Q: What is the target, and where does the binder sit?

A: It is a bacterial DUF3303 domain-containing protein. The binder, a nanobody, is modelled against a helix, the following loop and neighbouring strands. All structures and effects on binding here are computed predictions, not measurements.

Q: The target sequence is: MLFLAIFSYSPEDRDDVIQRGMGTGTKHQGVEVKGEWFDISGHRVFRLFEADDEVHLAASVYAWTDLGIAEIIPVMETEKALKFLKRVGTK

The starting nanobody, numbered sequentially along its chain, is: QVQLQESGGGLVQAGGSLRLSCAASGRTISELNMGWFRQAPGKEREFVAAIVGSASITNYADSVKGRFTISRDNAKNTVYLQMNSLKPEDTAVYYCAAGDAGHLFGGYEYWGQGTQVTVSS

Folding the sequences together gives this model.
Amino acid sequence: MLFLAIFSYSPEDRDDVIQRGMGTGTKHQGVEVKGEWFDISGHRVFRLFEADDEVHLAASVYAWTDLGIAEIIPVMETEKALKFLKRVGTK
Amino acid sequence: QVQLQESGGGLVQAGGSLRLSCAASGRTISELNMGWFRQAPGKEREFVAAIVGSASITNYADSVKGRFTISRDNAKNTVYLQMNSLKPEDTAVYYCAAGDAGHLFGGYEYWGQGTQVTVSS
Repeated sequence: MLFLAIFSYSPEDRDDVIQRGMGTGTKHQGVEVKGEWFDISGHRVFRLFEADDEVHLAASVYAWTDLGIAEIIPVMETEKALKFLKRVGTK
Repeated sequence: QVQLQESGGGLVQAGGSLRLSCAASGRTISELNMGWFRQAPGKEREFVAAIVGSASITNYADSVKGRFTISRDNAKNTVYLQMNSLKPEDTAVYYCAAGDAGHLFGGYEYWGQGTQVTVSS
């Protein structure tokens, strides 16, 4: 399942967020990052990723819950969404 | 795929120095986040140092700041850890790790086999 994460942190925590990123060890199982962006203000990170279940998803986010707030949004490619809407509309 | 091979470990007396090397193949290290981790017997693996991205941004664990220096030689595709003022508590297996430079928060995907460092008093 595809997700967009928005991780927000206060200005005073920015350096700690970057330093923890640099020190995070083994890649989390069941999570595949498709892209990662800092916002231009430097107070949020955006990640597009796939996760294969809720436990792997939660494990990848838990380490960050003391430094900021993560919004995890399930998303769908537009073409897939349109195909789904057509299918349920014909039933 | 990235392959990593550590070297330079050994036995050294307290107060001494040692330089670890990590030779990478498969990708250019300037496009990677590179790190050193260590694991002492009976302890969890811990972060030591990292050098990330083409800008060579560095970070160190508090326990090694001022004593250890991470660096890289892009021409040799090799990362180094210079360890000075060594203490018995620095005794561990040291691992080199690599991750995609575009994924700072995704952790390190590639790991070496480790090299033993033993610091005697």

Does Gly102→Leu/Leu104→Pro/Tyr108→Glu, in the binder's CDR3, affect binding?

A: Gly102 grazes target Glu36. Leu104 touches target Gly21 and Met22, and its backbone hydrogen-bonds to Glu36. Tyr108 hydrogen-bonds to the target backbone at Met22, Gly25 and Lys27. Predicted binding weakens greatly, with no reliable pose. Proline's missing backbone NH and the lost aromatic ring are both plausible causes.

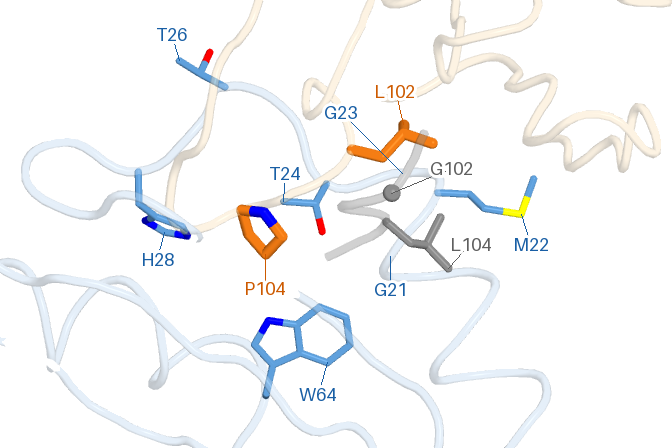
Leu104→Pro/Gly102→Leu overlaid on the earlier pose near target Gly21 and Met22, with old side chains gray, new ones orange and target residues blue. Only one of the repeated predictions is pictured each time, with dashes for its possible hydrogen bonds; the text goes by what most predictions agree on, which may be fewer bonds.

Q: Would Asn33→Leu/Ile57→Tyr/Gly102→Arg count as affinity-maturing?

A: Asn33 in CDR1 has no steady contact, Ile57 in CDR2 touches target Met22, and Gly102 grazes target Glu36. Yes, predicted affinity improves, making this variant the baseline. Leu33 and Tyr57 both meet Met22, and Tyr57 reaches target Ile18, while Arg102 stays peripheral. Binder Tyr60 gains a backbone hydrogen bond to target Gln19. Better hydrophobic cover of the helix may explain the gain.

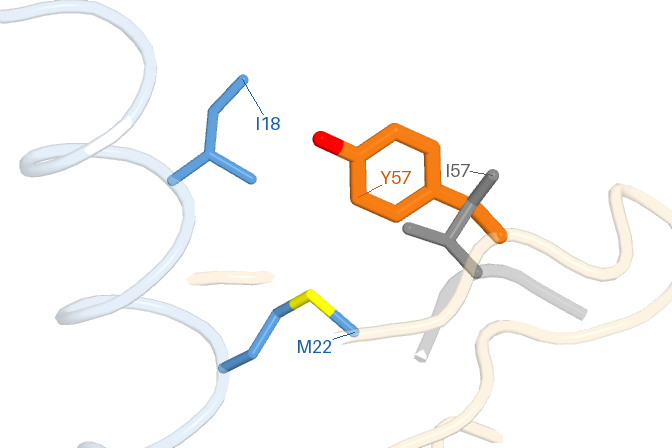
Ile57→Tyr beside target Ile18 and Met22.

Q: Were the binder to carry Ile51→Leu/Gly106→Ala/Gly107→Ser, how would it fare?

A: Ile51 grazes target Met22, and both glycines skim the target loop around Lys27. Likely worse than the baseline. Ser107 hydrogen-bonds to the backbone of target Thr26 and Lys27, but binder Tyr108 loses its backbone pairing with that loop, apparently a poor exchange.

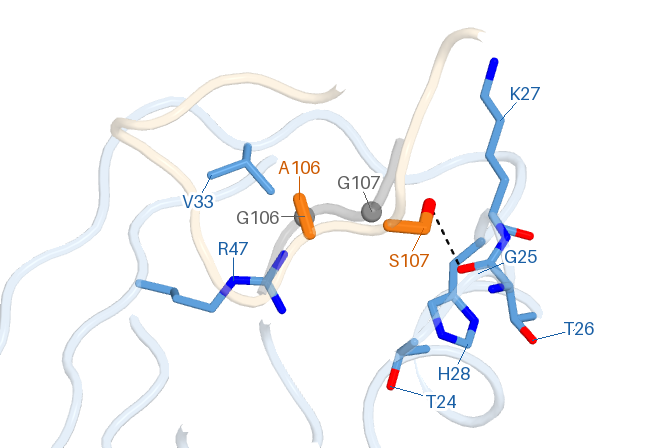
Gly107→Ser/Gly106→Ala beside target Thr26, Lys27 and Val33.

Q: Would Val52→Ile/Thr58→Val/Gly107→Phe compromise the binder's hold?

A: Val52 rests against target Met22, Thr58 grazes it, and Gly107 skims the target loop. Yes, likely severely, and no dependable pose emerges. There may be no room for a ring at 107.

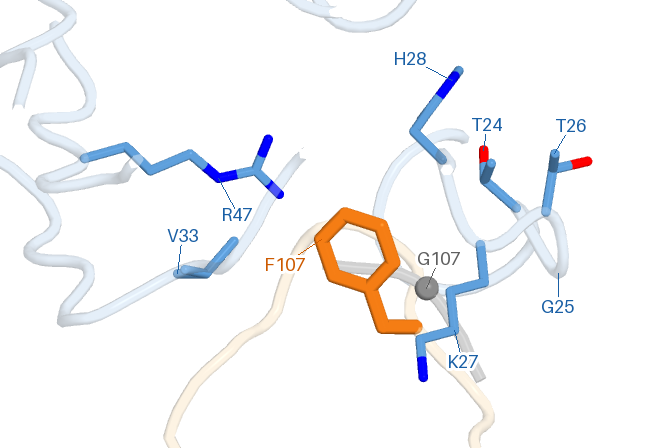
Gly107→Phe by the target loop from Thr24 to His28.

Q: Tell me whether Tyr57→Ala/His103→Arg/Phe105→His affects binding.

A: Tyr57 covers target Ile18 and Met22, and His103 touches target Val33 and Gly35. Phe105 occupies a target pocket formed by Val17, Gly21, Glu36, Phe38, Val45 and Trp64. It seems to: predicted binding weakens sharply. The pose is uncertain, but losing hydrophobic contact at both helix and pocket could be responsible.

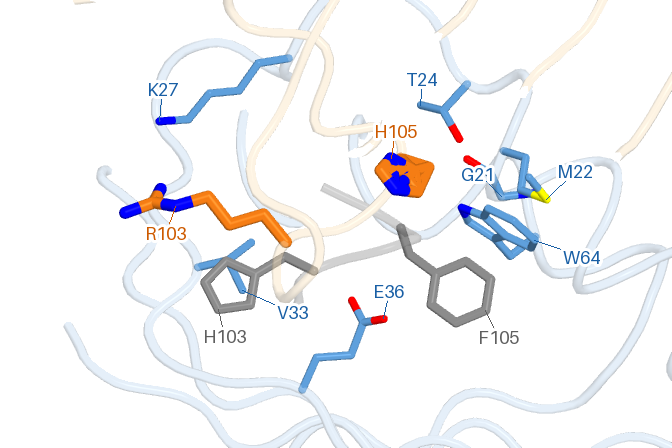
Phe105→His/His103→Arg overlaid on the earlier pose near target Val33, Glu36 and Trp64.

Q: Would Asn59→Asp/Leu104→Ile/Tyr108→Phe mature affinity?

A: All three original residues touch target Met22. Asn59 also meets target Gln19, and Tyr108 hydrogen-bonds to Met22's backbone. No, predicted affinity erodes badly, leaving no trustworthy pose. Removing the tyrosine hydroxyl or placing a charge against the helix might be costly.

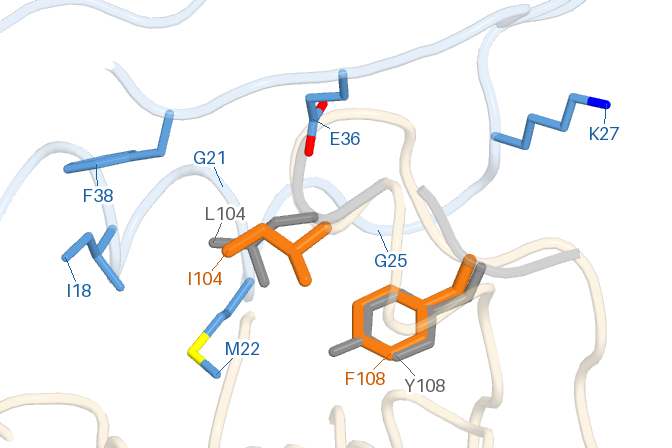
Tyr108→Phe/Leu104→Ile near target Met22, Gly25 and Glu36.

Q: How would a binder carrying Asn59→Trp/Leu104→Arg/Gly106→Lys fare?

A: Asn59 and Leu104 lie against target Met22, while Gly106 skims target Lys27 and Arg47. Likely far worse than the baseline, with no settled pose. The larger side chains may crowd the interface, and the added positive charges could repel those basic residues.

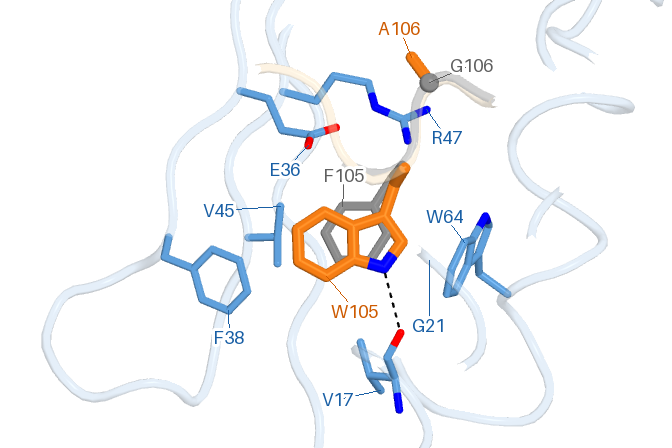
Asn59→Trp overlaid on the earlier pose near target Ile18, Gln19 and Met22.

Q: Is Tyr57→Pro/Phe105→Trp/Gly106→Ala likely to loosen the hold?

A: Tyr57 covers the target helix, Phe105 fills the pocket, and Gly106 makes only glancing contacts. Yes, the predicted hold loosens. Trp105 keeps the pocket contacts and adds hydrogen bonds to target Val17 and Arg47, and Ala106 meets target Val33. Pro57, however, largely leaves the helix, which may outweigh those additions.

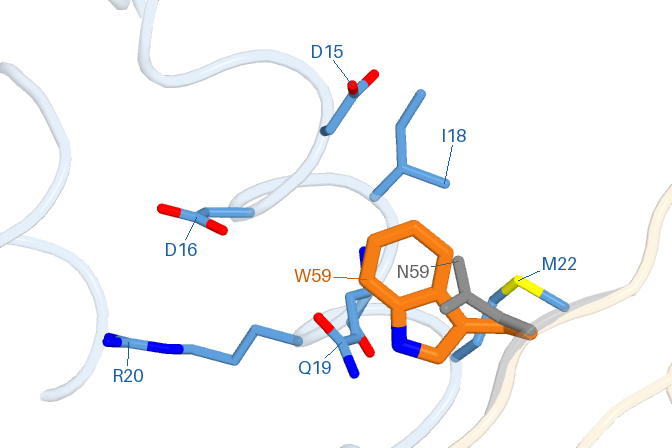
Phe105→Trp/Gly106→Ala among target Val17, Phe38, Arg47 and Trp64.

Q: Does Tyr57→Ala/Leu104→Phe/Phe105→Met affect binding?

A: Tyr57 and Leu104 touch target Met22, and Phe105 fills the pocket, its backbone bonded to target Glu36. It seems to: modelled binding weakens. Phe104 reaches target Gly21 and Phe38, but Met105 loses that bond and part of the pocket, and Ala57 hardly reaches the helix. Thinner packing is the likely cost.

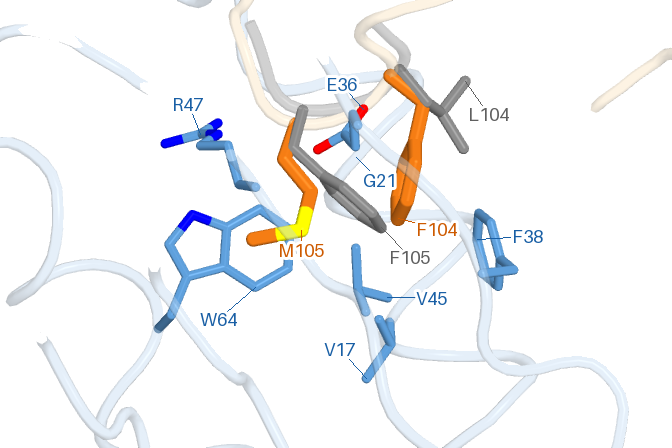
Phe105→Met/Leu104→Phe near target Gly21, Phe38 and Trp64.

Q: Would Thr58→Ser/Tyr108→Thr be an affinity-maturing change?

A: Thr58 only brushes target Met22, whereas Tyr108 lies across it and target Gly25. No, expected affinity falls steeply, without a reliable pose. Threonine probably cannot span helix and loop as tyrosine does.

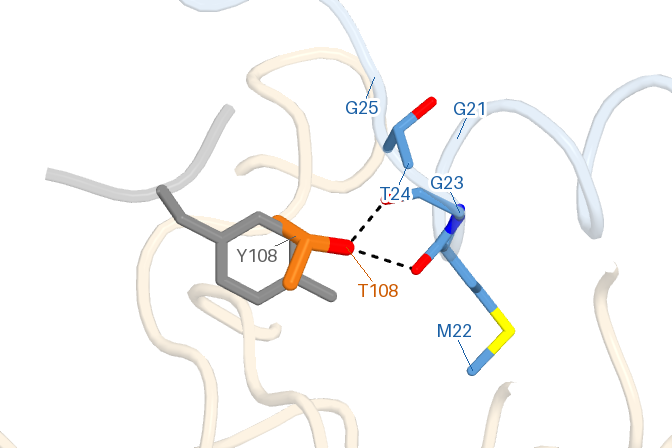
Tyr108→Thr beside the target stretch from Gly21 to Gly25.

Q: With Thr58→Tyr/Asn59→Ile/Tyr108→Asn, how would the binder compare?

A: Thr58 is peripheral, Asn59 touches target Gln19 and Met22, and Tyr108 bridges helix and loop. Likely far worse than the baseline, with the pose unresolved. Losing the ring at 108 may contribute, though the CDR2 mutations could too.

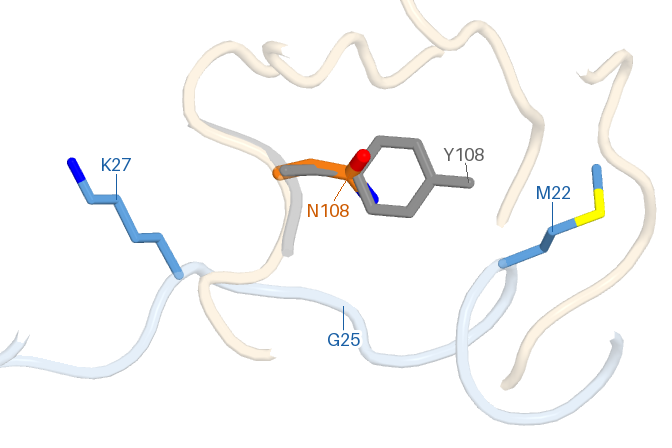
Tyr108→Asn overlaid on the earlier pose near target Met22, Gly25 and Lys27.

Q: Would His103→Phe/Leu104→Ile compromise the hold?

A: His103 touches target Val33 and Gly35, while Leu104 touches target Met22 and bonds to Glu36. Unlikely; the hold is predicted to tighten, and this becomes the baseline. Phe103 lies along the target strand from Val33 through Glu36. Ile104 keeps the backbone bond but leaves Met22. Broader strand coverage by the phenyl ring plausibly helps, though neither mutation is tested alone.

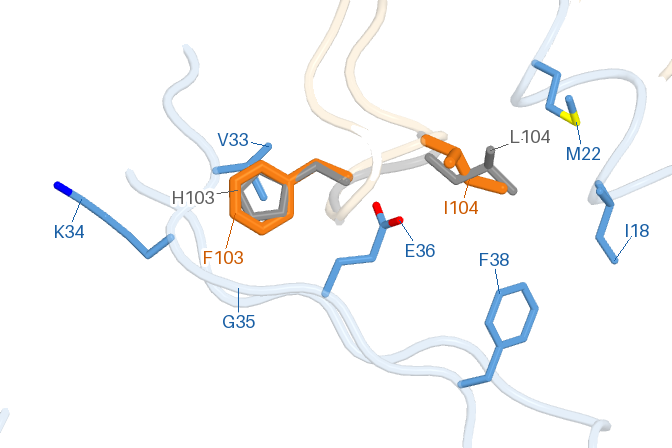
His103→Phe/Leu104→Ile by the target strand from Val33 to Glu36.

Q: Tell me whether Asn59→Ile/Phe105→His affects binding.

A: Asn59 meets target Gln19 and Met22, and Phe105 sits in the pocket. It seems to: predicted binding weakens greatly. Ile59 adds contact with target Ile18. His105 stays in the pocket but loses the backbone bond to target Glu36. A polar ring probably suits this largely hydrophobic hollow poorly, although Ile59 may share the blame.

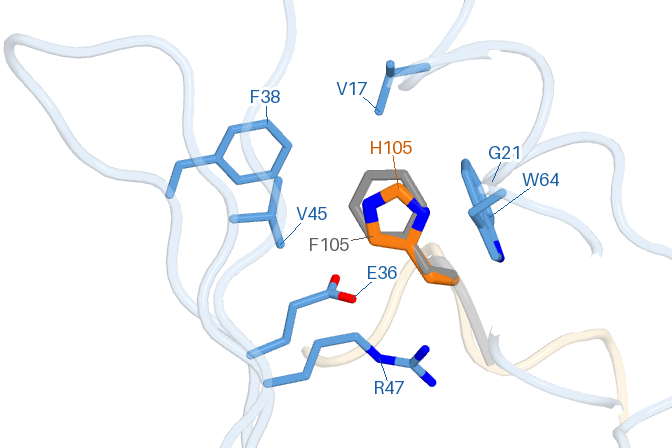
Phe105→His among target Val17, Glu36, Val45 and Trp64.

Q: Would Ala50→His/Ile104→Leu/Gly106→Asn mature affinity?

A: Ala50 sits against target Met22, Ile104 bonds to target Glu36, and Gly106 skims target Arg47. No, computed affinity erodes sharply, and no credible pose remains. Leucine at 104 works in earlier baselines, so crowding at 50 or 106 is the likelier cause.

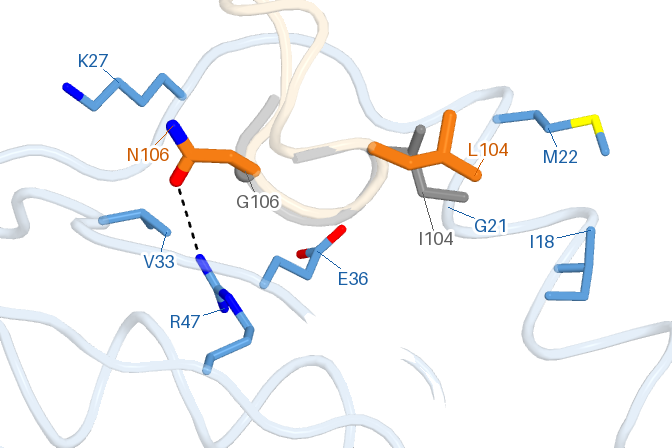
Ile104→Leu/Gly106→Asn near target Met22, Glu36 and Arg47.

Q: Were the binder to carry Gly53→Val/Ser56→Gly/Gly106→Ser, how would it fare?

A: Gly53 and Ser56 in CDR2 have no steady target contact, and Gly106 brushes target Glu36 and Arg47. Likely better, so this variant becomes the baseline. Ser106 hydrogen-bonds to Arg47, suggesting that a small hydroxyl suits this polar spot. Val53 and Gly56 still make no steady contact, though indirect effects are possible.

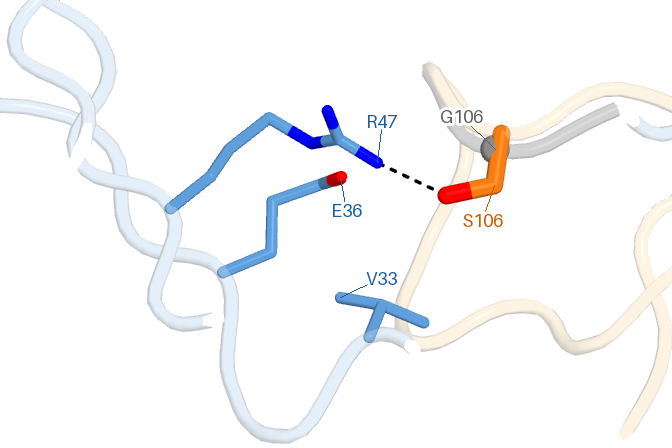
Gly106→Ser beside target Val33, Glu36 and Arg47.

Q: Would Ile51→Met/Ser106→Leu/Tyr108→Asn compromise the hold?

A: Ile51 grazes target Met22, Ser106 bonds to target Arg47, and Tyr108 spans helix and loop. Yes, the predicted hold weakens. Leu106 meets target Lys27, His28 and Val33 but gives up the Arg47 bond. Asn108 keeps the backbone pairing with the loop but loses Met22. Those losses probably outweigh the new contacts.

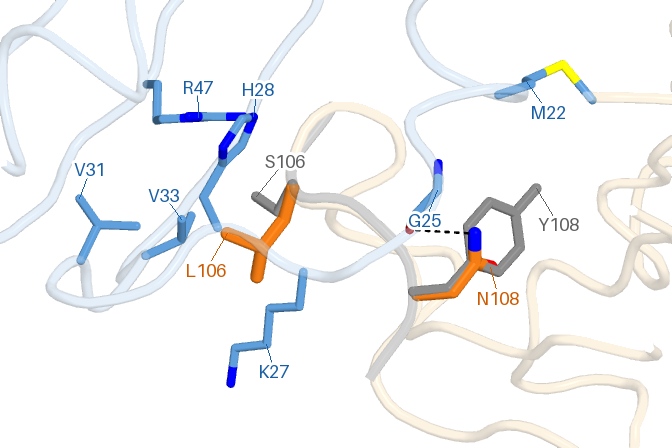
Tyr108→Asn/Ser106→Leu near target Met22, Lys27 and Arg47.

Q: Which design comes out best?

A: The one carrying Asn33→Leu/Gly53→Val/Ser56→Gly/Ile57→Tyr/Gly102→Arg/His103→Phe/Leu104→Ile/Gly106→Ser. It is predicted to bind far better than the start, with moderate confidence in its interface. Its sequence is: QVQLQESGGGLVQAGGSLRLSCAASGRTISELLMGWFRQAPGKEREFVAAIVVSAGYTNYADSVKGRFTISRDNAKNTVYLQMNSLKPEDTAVYYCAAGDARFIFSGYEYWGQGTQVTVSS

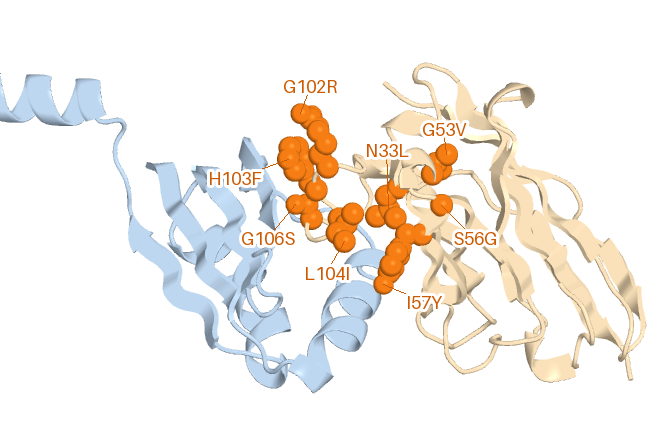
The final complex, with the target pale blue, the binder pale orange and side chains that differ from the start as orange spheres.

Q: What does this target want from a binder?

A: The predictions favor surrounding target Met22 with binder Leu33, Phe47, a small Ala50, Tyr57 and Asn59. In CDR3, they favor phenylalanine at 103 along the strand and at 105 in the pocket, backbone bonds from 104 and 105 to target Glu36, and serine at 106 facing target Arg47. Binder Gly107 and Tyr108 follow the target loop, supported by framework Phe37, Arg45 and Trp111.

Because the mutations come in groups, individual preferences are inferences. Still, the predictions argue against replacing Tyr108 or Gly107, putting histidine at 105, shrinking 57, placing proline or arginine at 104, or adding bulk at 50 or 106.